A Nanobody on a RelE/ParE Family Toxin, One Edit at a Time

The target is a type II toxin-antitoxin system RelE/ParE family toxin from Candidatus Uhrbacteria. In such systems, a partner antitoxin normally holds the toxin in check. The binder is a nanobody, a single antibody domain that meets its target mainly through three loops, CDR1, CDR2 and CDR3. Every structure and every effect described here is computed; nothing has been measured in the laboratory. Residues are numbered sequentially along each chain as shown.

Target sequence: MFQVFISDDAGEFVRSLPKDAREKMKDIFRALQFYPQTKHLRMKKLTGQEVFRIRVGRYRILCEIDGKMCRIDINAINDRKDVYR

Starting binder sequence: QVQLVESGGGLVQAGGSLRLSCAASGRTSSIFGMGWFRQAQGKEREFVATIYVDFGALYYTNSVKGRFTISRDDATNTVYLQMNSLKPEDTAIYYCAAAGPGGGGSSRDPELYDYWGQGTQVTVSS

Structure prediction before any mutation:
Amino acid sequence: MFQVFISDDAGEFVRSLPKDAREKMKDIFRALQFYPQTKHLRMKKLTGQEVFRIRVGRYRILCEIDGKMCRIDINAINDRKDVYR
Amino acid sequence: QVQLVESGGGLVQAGGSLRLSCAASGRTSSIFGMGWFRQAQGKEREFVATIYVDFGALYYTNSVKGRFTISRDDATNTVYLQMNSLKPEDTAIYYCAAAGPGGGGSSRDPELYDYWGQGTQVTVSS
């Protein structure tokens, strides 16, 4: 099983999410522990690196995966639909 | 209301290991993150590690990476800190802390945490 690590900034982001969004994000984090058996995730490997982008509704997760260490690092989580005036 | 009780501290030689436990009781369904802080004599309380309990996601301060492991027993609401390759500079009172969801702020910030244990002394002799 893979261990999932999270950056401080990404952790702060997840902590601030509404409950429904946190539940969806929880399901993603739990699924990543079973990498590479993650076919149900909207997951794309970025060119030339062990860096991945995962789509979760309006959110995007950027992570690095180290298969030798069985480790996933959640580097950033972004919201593409910020509502500011 | 959440109560946190630490155990497992003690005296150990440099290079040795200890395992700390933090048992949570009360309204534990309100806990989003649990972690460890430490305070050496004459210093400010500093962040060690946290686990985002339902997510299983981990975050460590740099000085303990590769030596300390935080984990959780889902059945008992108990968080552990396995401390290996201990150094004299790890000597401190270790505090368990817990925080609910919402708000904002860094896991490194003690003010994020609403609940604290009594602390357990870890002493590492050279």

In the modelled complex, the nanobody sits across the target's first strand (Q3 to I6) and neighboring helices. Binder CDR2 does much of the work. The backbone of L58 hydrogen-bonds with the backbones of target V4 and I6, while its side chain rests on F5. Nearby, Y52 touches I6 and G11, A57 nestles against I6 and F29, F55 covers a patch including V14 and F29, and D54 lies by K26. From CDR1, F32 reaches V14, R15 and R22. CDR3 adds hydrogen bonds to R15, E12 and D8. Each candidate below changes this design, or the best one found since, called the parent.

Candidate 1. The edit is D54Q, in CDR2. Predicted affinity is lower, so the starting design remains the parent. In the parent, D54 sits against target K26, an acid beside a base. Q54 instead touches L46 and hydrogen-bonds through its side chain to the backbone of T47, in a differently placed complex. A likely factor is the lost negative charge, since glutamine is neutral and cannot pair with K26 in the same way.

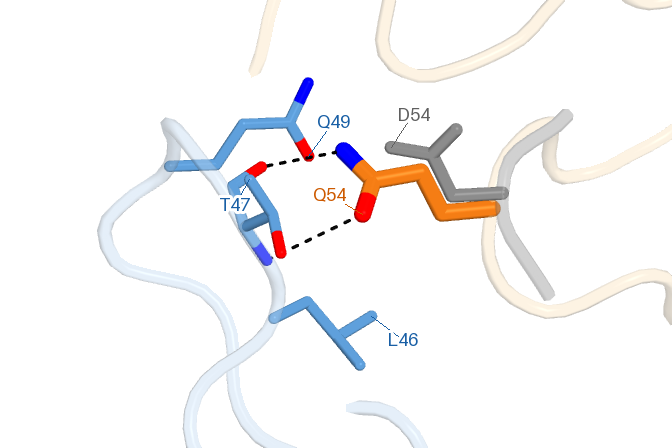
Close-up of D54Q, with the old side chain gray, the new one orange and target residues L46, T47 and Q49 blue; the old binder is laid onto the new pose. Throughout, dashed lines are the polar contacts of just the one model drawn; only those that persist from model to model count as bonds in the text.

Candidate 2. In CDR3, S107 becomes alanine: S107A. Predicted affinity is higher, and this candidate becomes the parent. The binder's backbone at 107 hydrogen-bonds to target D8 both before and after, so the listed contact does not change. What goes is a hydroxyl with no recorded partner on the target, and shedding an unused polar group may account for the gain.

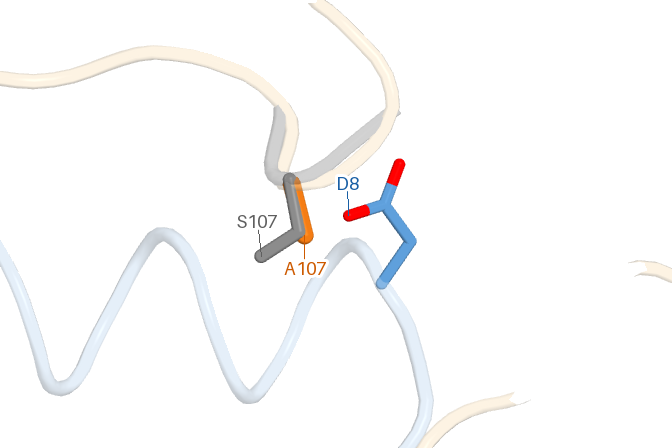
Close-up of S107A, with target residue D8.

Candidate 3. L58I exchanges one hydrophobic side chain for another of the same size in CDR2. The predicted affinity is much lower, and the parent stays. Yet I58 keeps the backbone hydrogen bonds with V4 and I6, still touches F5, and even gains contact with Q3. The contacts therefore do not explain the drop; the different branching of isoleucine is a possible cause, no more.

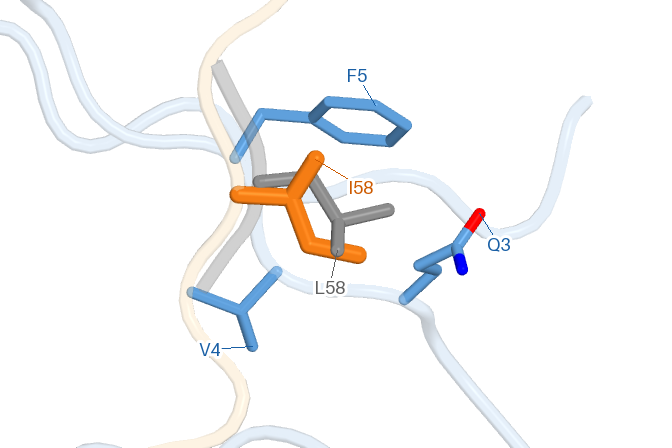
Close-up of L58I, with target residues Q3, V4 and F5.

Candidate 4. Here the edit is Y52L, also in CDR2. Predicted affinity is much lower and the parent is kept. Y52 lies against target I6 and G11, whereas L52 holds on to I6 alone. Leucine is hydrophobic enough for I6, but it lacks tyrosine's ring and hydroxyl. The missing G11 contact is the visible difference, though it is uncertain that it accounts for so large a loss.

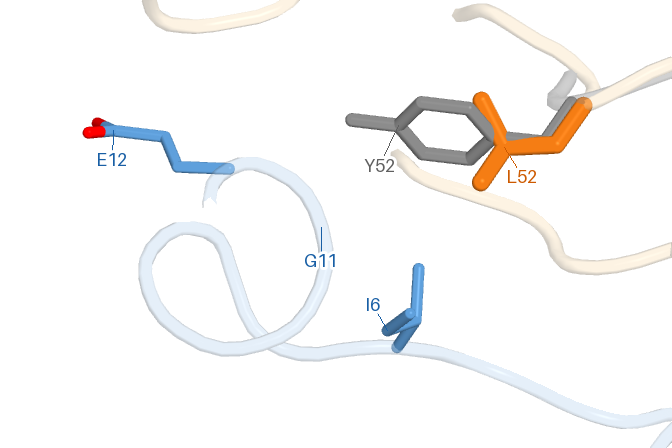
Close-up of Y52L, with target residues I6, G11 and E12.

Candidate 5. Position 58 is edited again, this time to a polar residue: L58N. Once more predicted affinity is much lower, leaving the parent in place. The pose shifts, and N58 has no lasting contact with the target, so both the backbone hydrogen bonds to V4 and I6 and the packing on F5 disappear. Asparagine's polar amide is probably a poor match for the hydrophobic ring of F5.

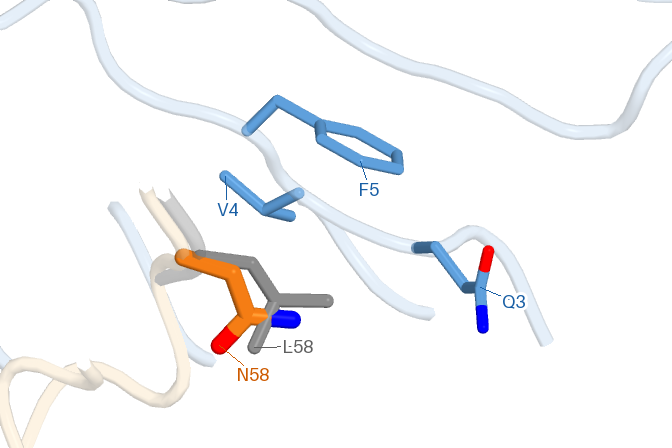
Close-up of L58N, with target residues Q3, V4 and F5.

Candidate 6. A57M places a long, flexible side chain where CDR2 has a small one. Predicted affinity is much lower; the parent carries on. In the parent, A57 fits against target I6 and F29. With methionine, the model does not settle on a trustworthy arrangement, so no new contacts can be read. Methionine is also hydrophobic, which makes its extra bulk the likelier problem.

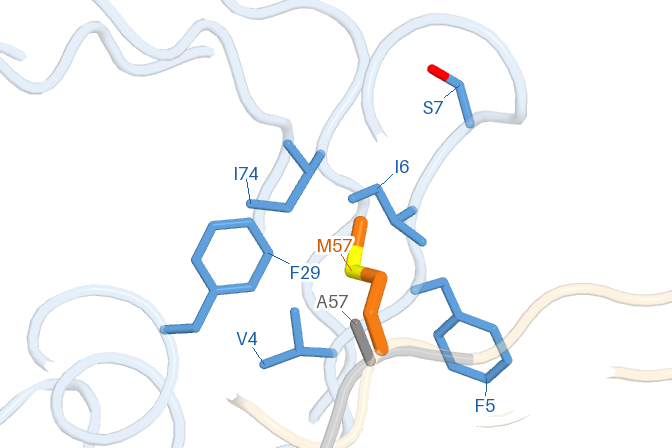
Close-up of A57M, laid onto the parent's pose, with target residues V4, F5, I6, S7, F29 and I74.

Candidate 7. The edit Y59R puts a positive charge at a CDR2 position that touches D8, an acidic target residue. Predicted affinity is much lower, and the parent is unchanged. Y59 rests against D8 in the parent, but the arginine version yields no reliable pose. Opposite charge alone evidently does not secure this position in the model, and without a dependable structure the contacts cannot say why.

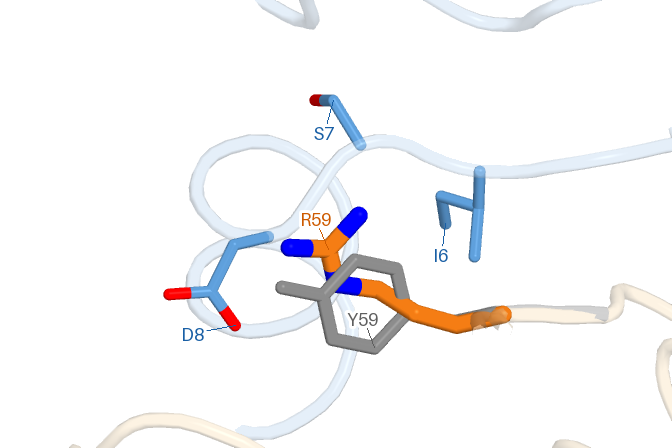
Close-up of Y59R, with target residues I6, S7 and D8.

Candidate 8. In CDR3, G105Y replaces the smallest residue with a large aromatic one. The parent survives, because predicted affinity is much lower. The backbone of G105 hydrogen-bonds to target E12; the backbone of Y105 hydrogen-bonds to R15 instead. One hydrogen bond has been traded for another, so the count alone does not explain the result. The bulk of tyrosine may disturb a stretch of loop that suits glycine.

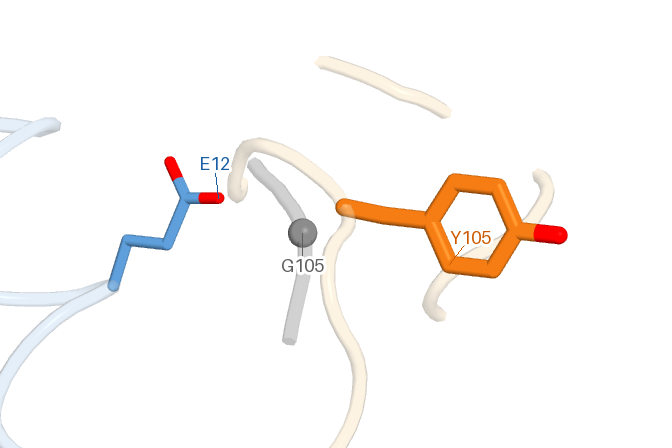
Close-up of G105Y, with target residue E12.

Candidate 9. D54Y returns to the CDR2 aspartate. Predicted affinity is much lower, and the parent holds. In this parent, D54 touches target K26 and its backbone also hydrogen-bonds to R30. The tyrosine version gives no dependable pose. As with glutamine, the negative charge beside basic K26 is gone, which plausibly contributes to the loss.

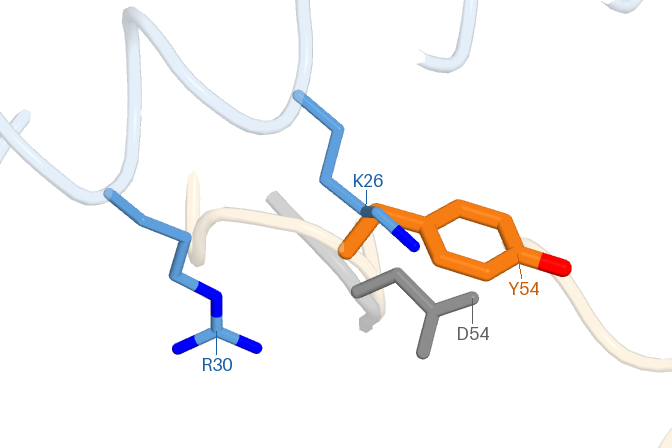
Close-up of D54Y, laid onto the parent's pose, with target residues K26 and R30.

Candidate 10. A57G trims the CDR2 alanine to a bare glycine. This too leaves predicted affinity much lower, with the parent retained. A57 packs against I6 and F29; G57 makes only slight contact with V4 and I6. Around it, D54 loses K26 and R30, and F55 gives up M25 but gains I6. A new salt bridge between binder R108 and target D8 does not make up for this. The missing methyl group, with its small hydrophobic surface, is a reasonable suspect.

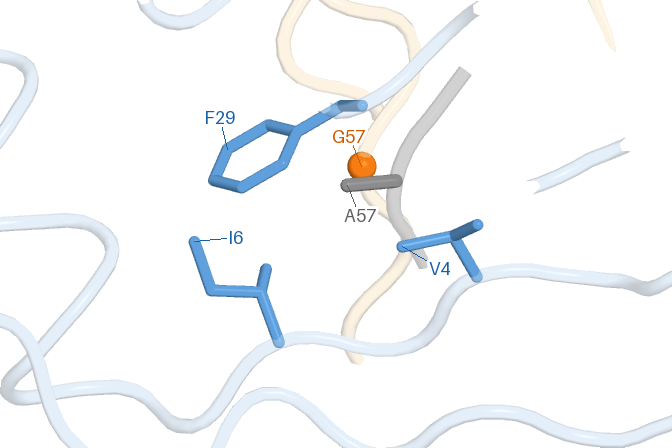
Close-up of A57G, with target residues V4, I6 and F29.

Candidate 11. F32Y adds a single hydroxyl to the CDR1 phenylalanine. Predicted affinity is much lower, and the parent remains. F32 lies against target R15 and R22 in the parent, while Y32 gives no pose that can be trusted. The two residues share an aromatic ring, so the added polar group is the likely source of trouble, although the model does not show how.

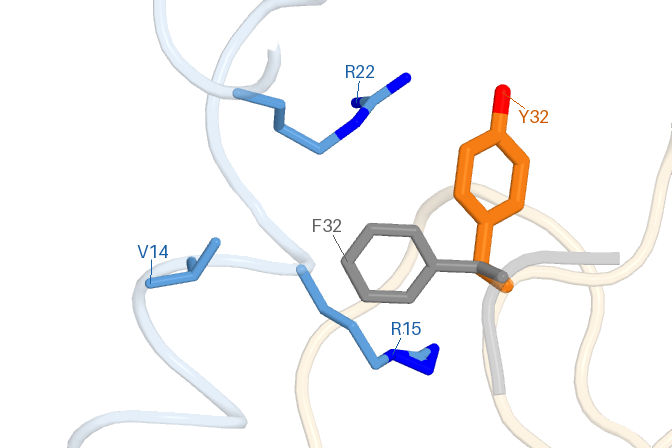
Close-up of F32Y, with target residues V14, R15 and R22.

Candidate 12. In CDR3, the edit is G103P. Predicted affinity is higher, and the design with both S107A and G103P is the new parent. G103 makes only a faint contact with target R15 and S16, whereas the backbone of P103 hydrogen-bonds to R15. Proline is also much more rigid than glycine, so a steadier loop may help alongside the new bond.

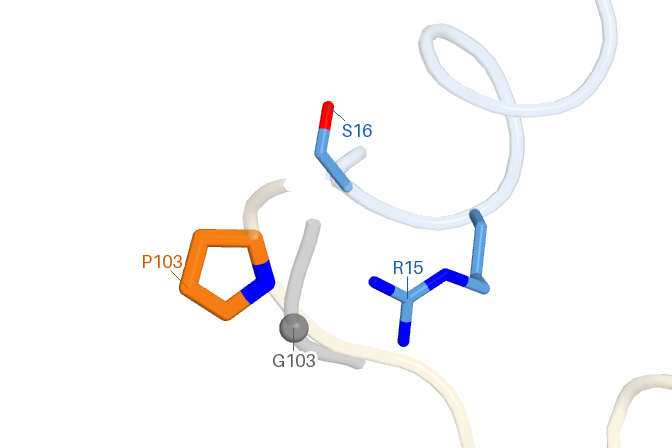
Close-up of G103P, with target residues R15 and S16.

Candidate 13. Y52W enlarges the aromatic residue in CDR2. Predicted affinity is much lower, so the parent stands. W52 leaves I6 and G11 and packs on R15. Its neighbors rearrange: F32 loses V14 and R15, D54 swaps K26 for a salt bridge with R22, and F55 gains I6 and R15. Tryptophan's greater size probably drives the reshuffle, and the new contacts do not compensate in the prediction.

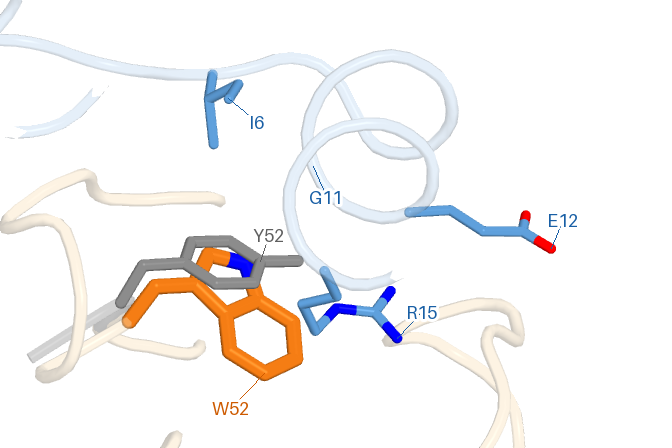
Close-up of Y52W, with target residues I6, G11, E12 and R15.

Candidate 14. The same position takes a smaller, more polar ring in Y52H. Predicted affinity is again much lower and the parent is kept. Tyrosine's contacts with I6 and G11 have no dependable replacement, since the histidine version does not produce a confident structure. Histidine's polarity may suit hydrophobic I6 poorly.

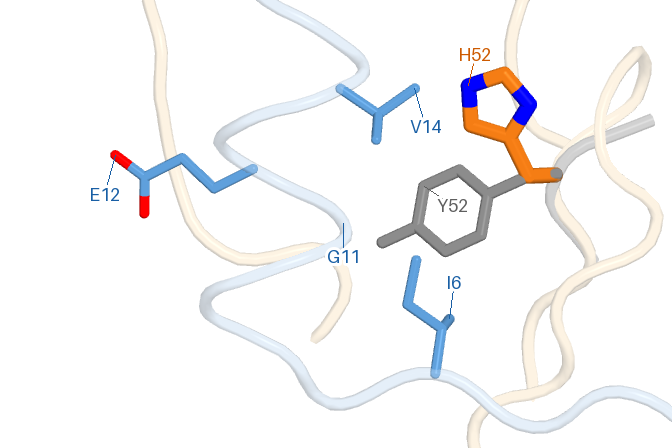
Close-up of Y52H, laid onto the parent's pose, with target residues I6, G11, E12 and V14.

Candidate 15. D54I puts a hydrophobic side chain in the aspartate's place. The outcome is a much lower predicted affinity, and the parent continues. D54 touches K26 and its backbone hydrogen-bonds to R30; for I54 no reliable pose emerges. Isoleucine offers no charge to the basic K26, the same shortcoming as glutamine and tyrosine.

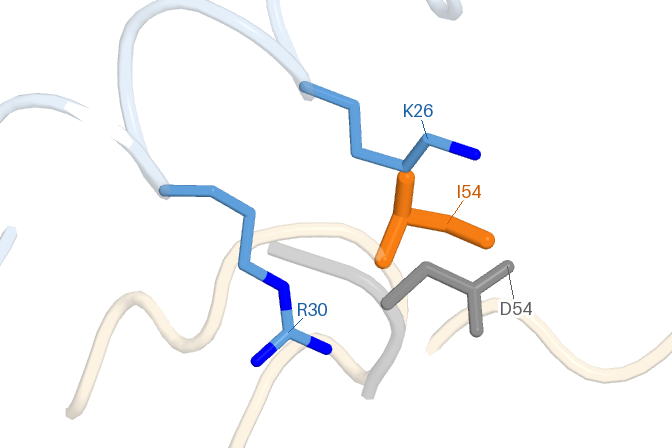
Close-up of D54I, laid onto the parent's pose, with target residues K26 and R30.

Candidate 16. A57G is tried again, now on the parent that carries P103. Predicted affinity is still much lower, and the parent does not change. G57 again gives up the packing on I6 and F29 for a slight touch on V4 and I6, and D54 loses its contact with K26. The lost methyl group remains the simplest inference, now in two backgrounds.

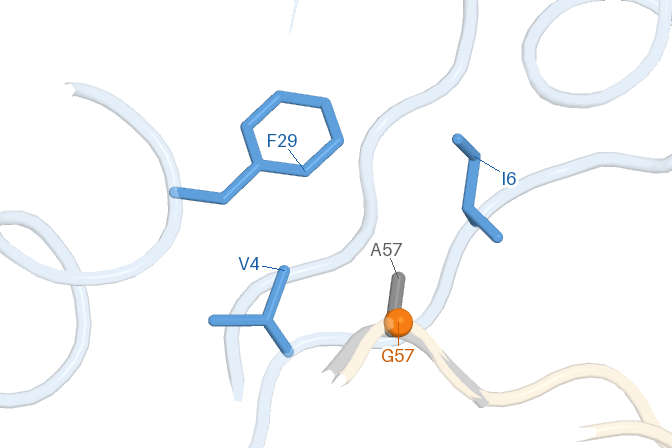
Close-up of A57G in the later parent, with target residues V4, I6 and F29.

Candidate 17. The edit is G33N, in CDR1. Predicted affinity is higher, and G33N joins S107A and G103P in the parent. G33 has no lasting contact with the target; N33 hydrogen-bonds to R15. In the same model, the backbone of P103 lets go of its own hydrogen bond to R15. Asparagine's polar side chain is a natural companion for a charged arginine, which may explain the gain.

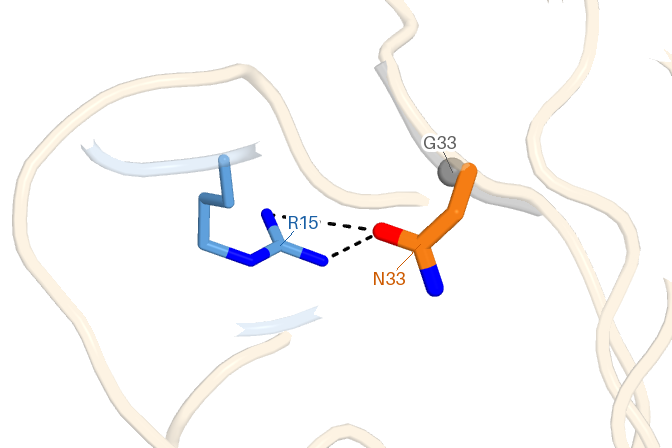
Close-up of G33N, with target residue R15.

Candidate 18. Y52I gives position 52 a branched hydrophobic side chain. Predicted affinity is essentially unchanged, and the parent is retained. I52 keeps I6 but loses G11. Elsewhere, N33 loses its hydrogen bond to R15 and Y59 its contact with I6, while the backbone of G102 gains a hydrogen bond to R15. These gains and losses may roughly cancel, but the contacts do not reveal why isoleucine is tolerated here when leucine, in an earlier parent, was not.

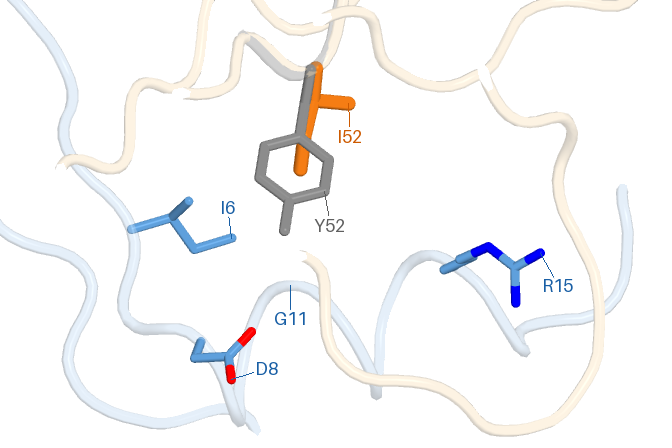
Close-up of Y52I, with target residues I6, D8, G11 and R15.

The best design overall is therefore the parent carrying G33N/G103P/S107A. Its predicted affinity is much higher than that of the starting design, and its modelled interface is a confident one.

Final binder sequence: QVQLVESGGGLVQAGGSLRLSCAASGRTSSIFNMGWFRQAQGKEREFVATIYVDFGALYYTNSVKGRFTISRDDATNTVYLQMNSLKPEDTAIYYCAAAGPGPGGSARDPELYDYWGQGTQVTVSS

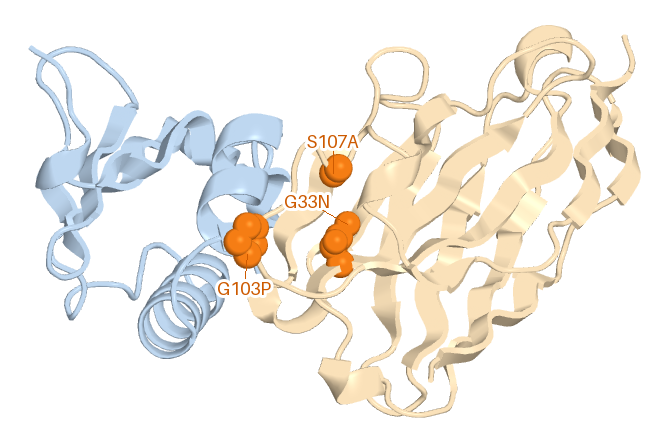
The whole final complex, with the target pale blue, the binder pale orange and the side chains that differ from the start shown as orange spheres.

What does this target want from a binder? The predictions favor a CDR2 that lies snugly along the target's first strand. Position 58 wants leucine: asparagine loses the strand contacts, and even isoleucine, which keeps them, is predicted to bind much more weakly. Position 57 wants alanine, with glycine seemingly too small and methionine too large. At 54, aspartate beside K26 is favored over every neutral replacement tried. Position 59 favors tyrosine over arginine, despite the nearby acid D8.

Position 52 is less clear-cut. Tyrosine serves well and isoleucine matches it, but leucine, tryptophan and histidine all fall far behind, so neither aromaticity nor hydrophobicity is a sufficient guide. In CDR1, the predictions favor a plain phenylalanine at 32, without a hydroxyl, and an asparagine at 33 that can reach R15.

In CDR3, they favor proline at 103, alanine at 107 and a small glycine at 105. F55 and several other CDR3 residues also touch the target in the model, but they were never varied, so their importance is untested. The general advice is to preserve the close fit along the strand, keep the negative charge near K26, and look for gains at positions where the existing side chain does little for the interface.